# Designing a nanobody against a PqqD family protein

The target is a PqqD family protein from Algihabitans albus, and the sequence shown may be one domain of it.

Target sequence: MKGRPRYVRNPEVVLTTVGGQFVLVLEAGARSYSLDPIASGIWRLLETPACSAEIFEALADAFPDEPPDQIAEDSAAVLGDLMAAGLVREA

The site combines a strand, which offers backbone hydrogen bonds, with helices that carry both acidic and hydrophobic side chains. The binder is a nanobody, a single antibody domain of 124 residues.

Starting sequence: EVQLVESGGGLVQPGGSLRLSCAASGRTSSVRAKGWYRQAPGKGRELVAGIVTKDGSTGYADSVKGRFTISRDNAKNTLYLQMNSLRPEDTAVYYCAFSASRIGSWDPDFFNYWGQGTLVTVSS

Residues are numbered sequentially along each chain, not by an antibody convention. All structures and effects on binding here are computed, not measured.

The starting nanobody works mainly through CDR3, its third binding loop. Ser101 hydrogen-bonds to target Asp81, and Arg102 forms salt bridges with target Asp36 and Asp74. Gly104 pairs with the backbone of target Ser34, while Ile103, Ser105 and Phe110 gather around target Tyr33. From CDR1, Arg32 also reaches target Asp36.

Each design is made from the parent sequence, meaning the best so far, and is compared with it.

## Design 1: Asp109Asn

Asp109Asn leaves predicted binding essentially unchanged. The mutation removes a negative charge from CDR3 while keeping the side chain's shape. Neither residue makes a lasting contact with the target, which probably explains the indifference. The parent sequence keeps Asp109.

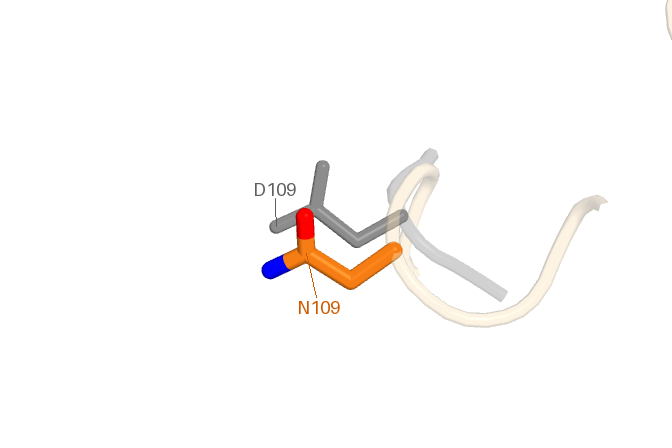
Asp109Asn is shown with the old side chain in gray and the new in orange, with no target residue (blue in close-ups) near enough to draw. Each close-up shows one of several predicted models, with close polar atoms joined by dashes; only those that persist from model to model count as bonds in the text.

## Design 2: Ile103Leu and Gly104Tyr

Together, Ile103Leu and Gly104Tyr cause a large predicted loss. In the parent, Ile103 rests against target Tyr33, Leu35, Asp81 and Leu82, and Gly104 lies along the target strand. The mutant cannot be placed reliably, so its contacts are unknown. A bulky ring may disturb the strand pairing, but the two effects cannot be separated. Neither mutation is kept.

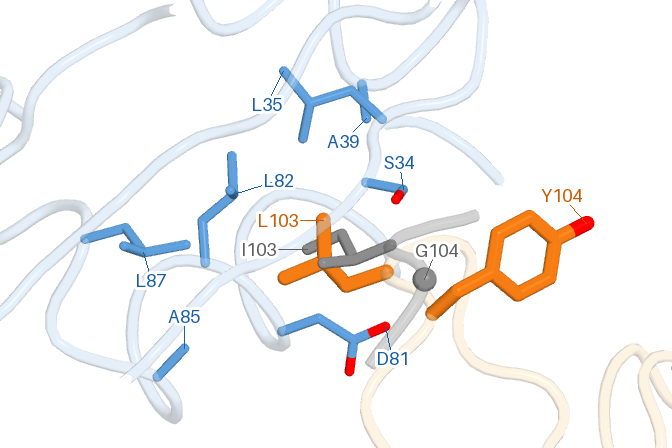
Ile103Leu and Gly104Tyr appear with target Ser34, Leu35, Asp81 and Leu82.

## Design 3: Phe110Ile

Phe110Ile brings a large predicted gain. Phenylalanine touches target Tyr33, Asp81 and Ala85, whereas the smaller isoleucine touches only Asp81. The new contacts arise elsewhere in the loop: Ser105 hydrogen-bonds to the backbone of target Ser32, and Asp107 both hydrogen-bonds to target Tyr33 and packs against it.

Removing the ring plausibly lets these neighbors settle onto the strand, so a mutation should be judged across the whole interface. This design becomes the parent sequence.

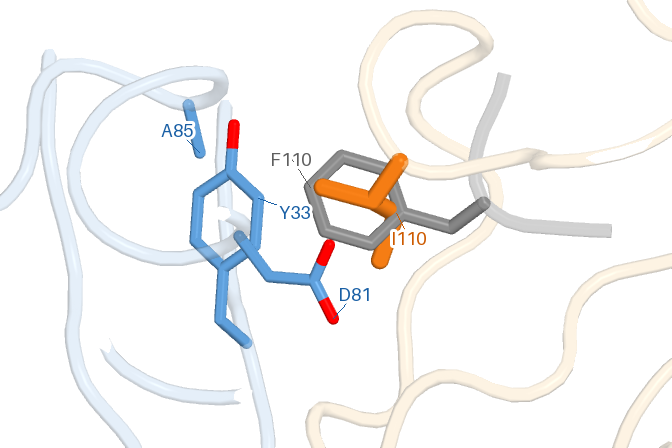
Phe110Ile is shown beside target Tyr33, Asp81 and Ala85.

## Design 4: Ser101Lys and Asp107Lys

Ser101Lys with Asp107Lys is expected to hurt badly. Both replace short hydrogen-bonding side chains, directed at target Asp81 and Tyr33 respectively, and no convincing complex emerges. Lysine might seem suited to an acidic site, but it is probably too long to reproduce these close contacts. The parent stands.

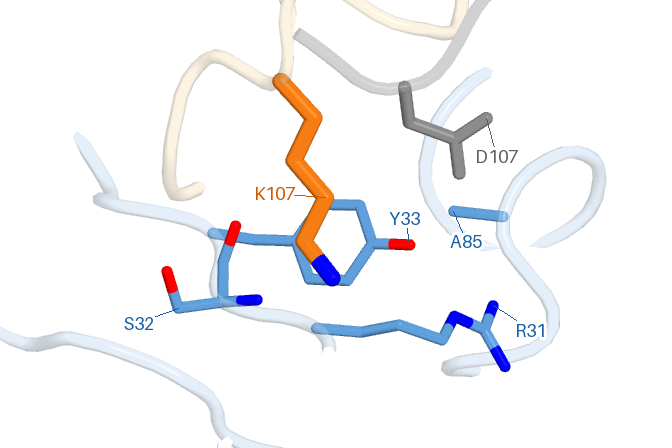
Asp107Lys is overlaid on the parent's pose near target Arg31, Ser32 and Tyr33.

## Design 5: Ser101Lys and Ser105Lys

A large predicted loss follows from Ser101Lys and Ser105Lys. The pair removes the hydroxyls that bond to target Asp81 and the backbone of target Ser32. The mutant's position is uncertain, so crowding by the lysines is only a possible explanation. Both serines stay.

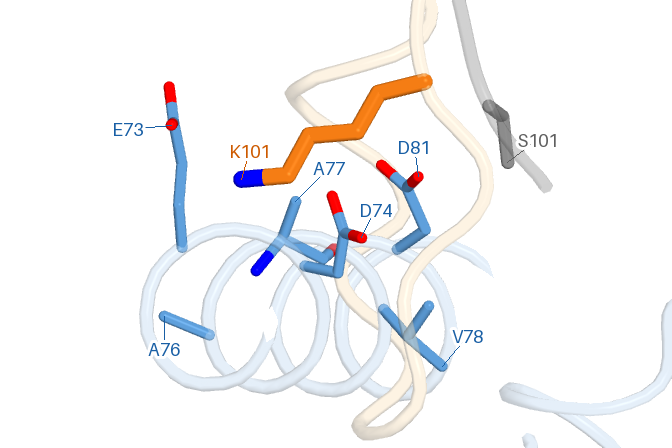
Ser101Lys is laid onto the parent's pose beside target Asp74, Ala77, Val78 and Asp81.

## Design 6: Ser105Asn and Asp107Asn

Ser105Asn and Asp107Asn are expected to hurt severely. The original residues hold the target strand at Ser32 and Tyr33, and the mutant finds no well-defined placement. Asparagine can also form hydrogen bonds, but it is larger than serine and lacks aspartate's charge. Polarity alone appears insufficient at one or both positions, and the pair is dropped.

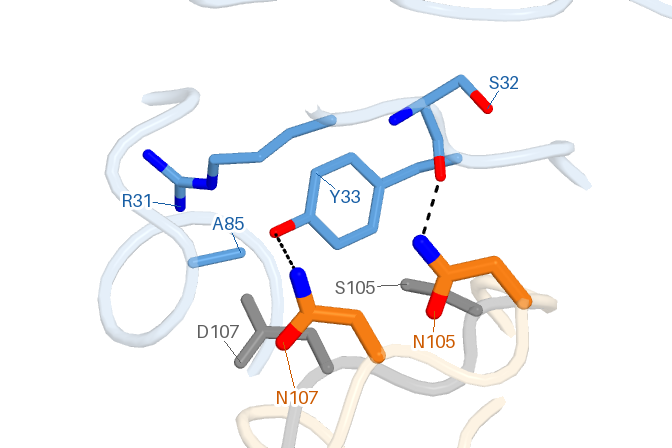
Ser105Asn and Asp107Asn are drawn with target Arg31, Ser32, Tyr33 and Ala85.

## Design 7: Arg102Ala

Arg102Ala alone produces a large predicted loss. Arginine pairs its charge with target Asp36 and Asp74, lies against target Ile38 and Val78, and shares a backbone hydrogen bond with Asp36. Alanine could in principle keep that backbone bond, but it has neither the charge nor the reach for the rest. No dependable complex results, suggesting that this side chain is an anchor. Arg102 is retained.

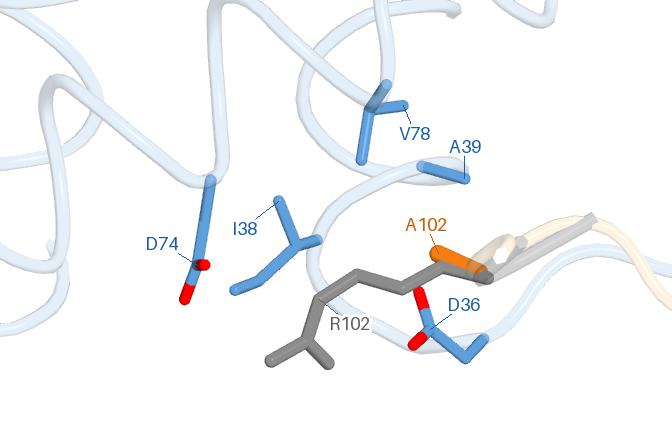
Arg102Ala is shown among target Asp36, Ile38, Asp74 and Val78.

## Design 8: Ile103Asn and Ser105Leu

For Ile103Asn with Ser105Leu, the predicted loss is large. The first puts a polar amide where isoleucine meets target Leu35 and Leu82. The second removes the hydroxyl that bonds to target Ser32. Either mismatch could be responsible, and there is no trustworthy structure to distinguish them. Neither is carried forward.

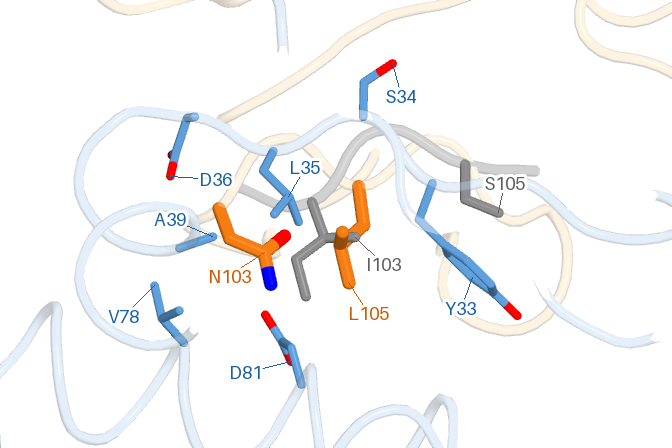
Ile103Asn and Ser105Leu appear near target Tyr33, Leu35, Val78 and Asp81.

## Design 9: Ile103Tyr

Ile103Tyr is expected to hurt greatly. Isoleucine fits between the target's strand, at Tyr33 and Leu35, and its helix, at Asp81 and Leu82. With tyrosine, the nanobody has no clear seat on the target. The likely reason is that this pocket cannot take a long, rigid ring with a polar tip. The parent is unchanged.

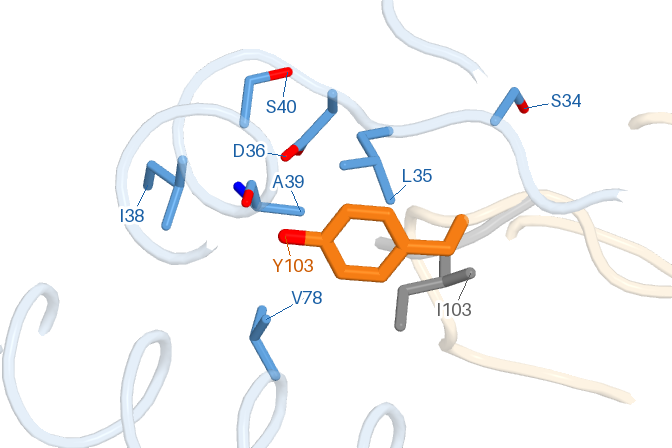
Ile103Tyr is superimposed on the parent's pose near target Leu35, Asp36, Ala39 and Val78.

## Design 10: Ile103Leu and Asp107Asn

Combining Ile103Leu and Asp107Asn gives a predicted loss. Leu103 stays in the pocket but no longer reaches target Leu35. Asn107 lacks the hydrogen bond to target Tyr33 and only grazes that residue and target Ala30 and Arg31.

Other contacts shift too. Arg102 stops packing against target Asp36 and Ile38, and Ile110 leaves target Asp81. In exchange, the Arg102 backbone bonds to target Asp81, while Asp109 gains a salt bridge to target Arg31 and a hydrogen bond to target Tyr33. These additions apparently fail to compensate, and the design is set aside.

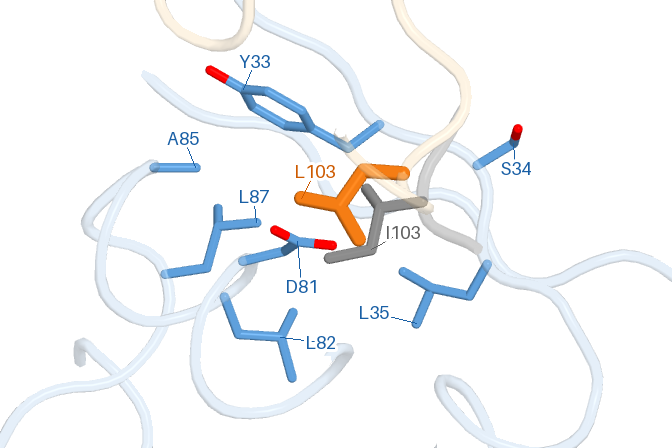
Ile103Leu is shown with target Tyr33, Leu35, Asp81 and Leu82.

## Design 11: Ser101Ala and Asp107Trp

Ser101Ala and Asp107Trp lead to a large predicted loss. Alanine cannot make serine's hydrogen bond to target Asp81, and tryptophan puts a large ring where a small carboxylate bonds to target Tyr33. The modelled complex is too uncertain to show which matters more. Both are discarded.

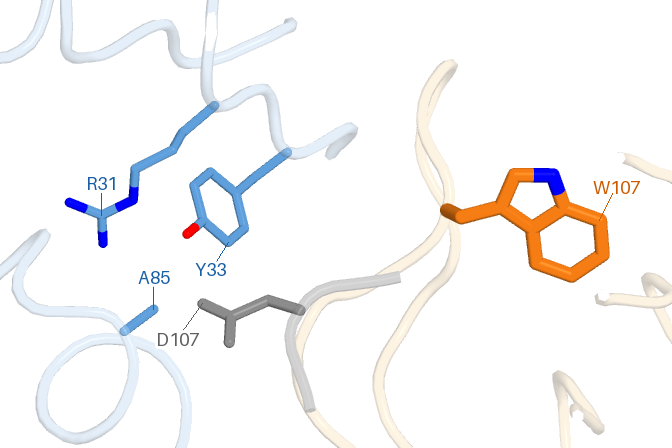
Asp107Trp is overlaid on the parent's pose beside target Arg31, Tyr33 and Ala85.

## Design 12: Ser101Met

On its own, Ser101Met is expected to hurt substantially. Methionine is longer than serine and has no hydroxyl to offer target Asp81, and the mutant cannot be positioned with confidence. This isolates position 101 as sensitive, probably because it needs a short hydrogen-bond donor. Serine remains.

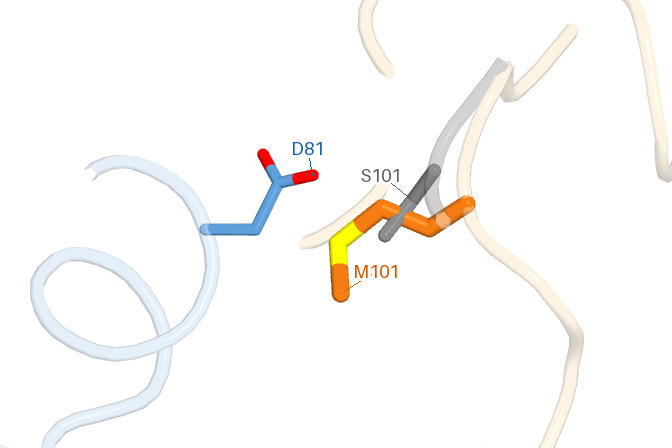
Ser101Met is laid onto the parent's pose next to target Asp81.

## Design 13: Ile103Leu and Asp109Asn

Ile103Leu with Asp109Asn yields a predicted gain. Leu103 keeps target Asp81 and Leu82 but gives up target Tyr33 and Leu35. Asn109 now rests against target Ala84, which Asp109 only brushes.

A neutral residue may sit more comfortably against this helix. The same mutation makes no difference in design 1, where Phe110 is present and position 109 has no steady contact, so context seems to matter. Both mutations enter the parent sequence.

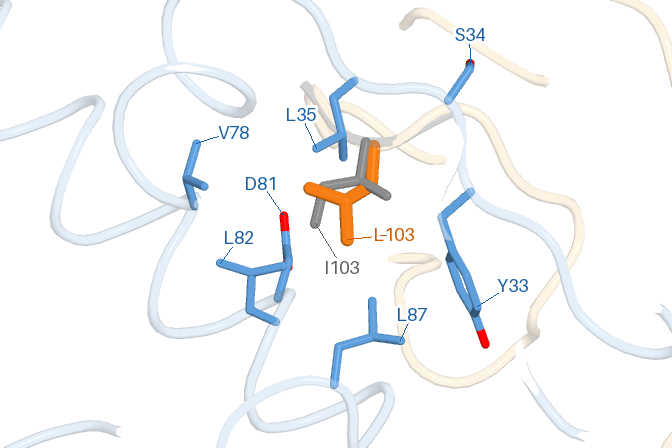
Ile103Leu is drawn among target Tyr33, Leu35, Val78, Asp81 and Leu82.

## Design 14: Leu103Ile

The reversion Leu103Ile has no appreciable effect on predicted binding. Isoleucine recovers the contacts with target Tyr33 and Leu35, yet the pocket appears to accept either isomer. Because Asn109 is still present, the comparison points to Asp109Asn as the likely source of the preceding gain. The parent keeps Leu103.

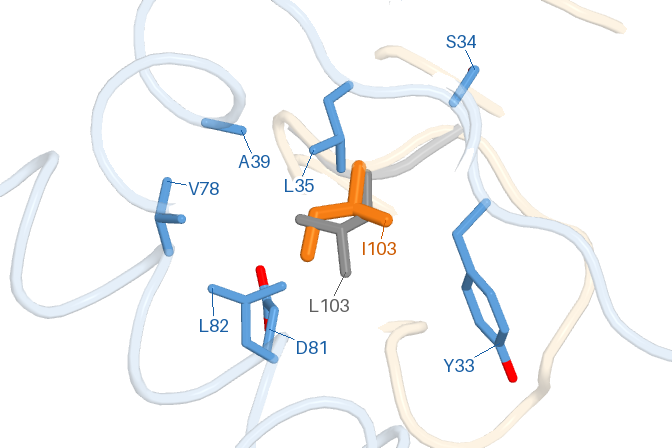
Leu103Ile appears with target Tyr33, Leu35, Asp81 and Leu82.

## Design 15: Ser101Arg

Ser101Arg carries a large predicted loss. Arginine replaces the hydrogen bond to target Asp81 with packing and a salt bridge, which looks attractive locally. However, Asn109 loses target Ala84 and Ile110 loses target Asp81. The long side chain may prop the loop away from the helix, consistent with the poor results for methionine and the lysine-containing pairs. Ser101 stays.

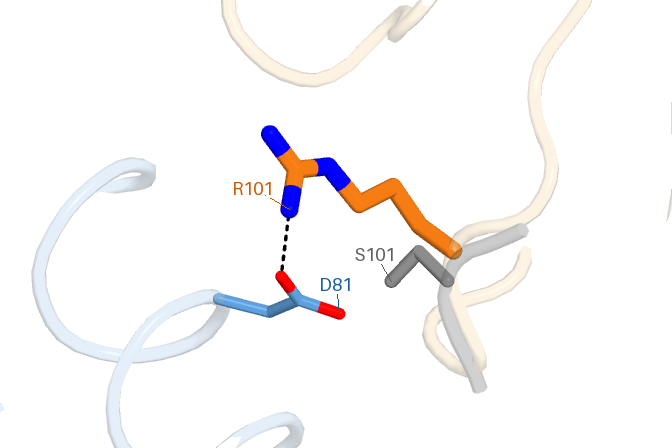
Ser101Arg is shown next to target Asp81.

## Design 16: Gly104Leu and Asn109Arg

Gly104Leu and Asn109Arg together are expected to help. Leu104 preserves the backbone hydrogen bond with target Ser34, so that pairing does not require glycine. Arg109 still lies against target Ala84, and Ile110 gains contact with target Tyr33.

Arg109 also comes close to target Arg31, where like charges should repel. The contacts therefore explain the result only partly, and neither mutation can take the credit alone. Both are kept.

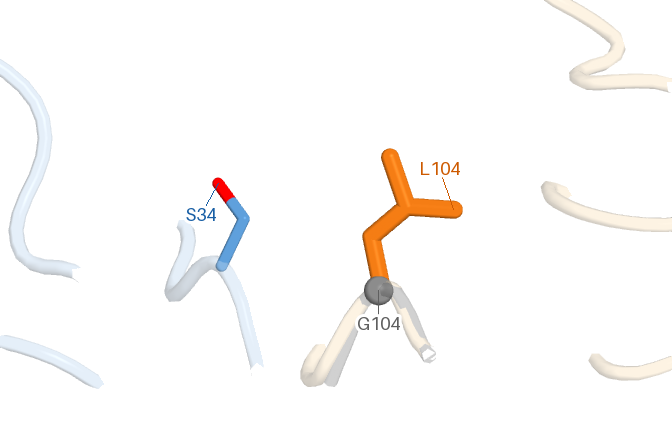
Gly104Leu is drawn beside target Ser34.

## The final sequence

Design 16 is the best overall, carrying Ile103Leu, Gly104Leu, Asp109Arg and Phe110Ile relative to the start. Its predicted gain over the starting nanobody is large, and its interface is modelled with confidence.

Final sequence: EVQLVESGGGLVQPGGSLRLSCAASGRTSSVRAKGWYRQAPGKGRELVAGIVTKDGSTGYADSVKGRFTISRDNAKNTLYLQMNSLRPEDTAVYYCAFSASRLLSWDPRIFNYWGQGTLVTVSS

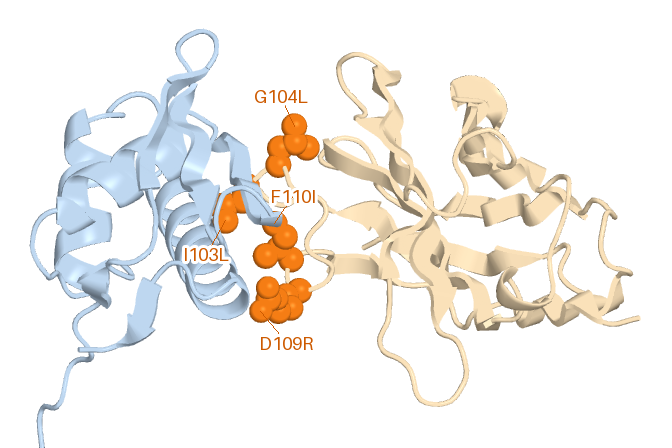
The final complex shows the target in pale blue and the nanobody in pale orange, with side chains that differ from the start as orange spheres.

## What this target wants from a binder

The predictions favor a CDR3 that pairs with the target's strand while staying close to the neighboring helix. Position 102 calls for arginine, which reaches target Asp36 and Asp74. Position 101 calls for a small hydrogen-bond donor, serine, facing target Asp81. Position 103 suits isoleucine or leucine against target Leu82.

Along the strand, position 104 supplies a backbone bond to target Ser34 as either glycine or leucine. Ser105 and Asp107 provide short polar contacts to target Ser32 and Tyr33, although both are only ever changed alongside another residue. At 110, isoleucine is strongly favored over phenylalanine. With that in place, the better designs put asparagine or arginine at 109, against target Ala84.

The predictions argue against long side chains at 101, even one that makes a salt bridge, against truncating Arg102, and against tyrosine at 103. Paired mutations also suggest, less certainly, avoiding a polar residue at 103, tyrosine at 104, and replacement of Ser105 or Asp107.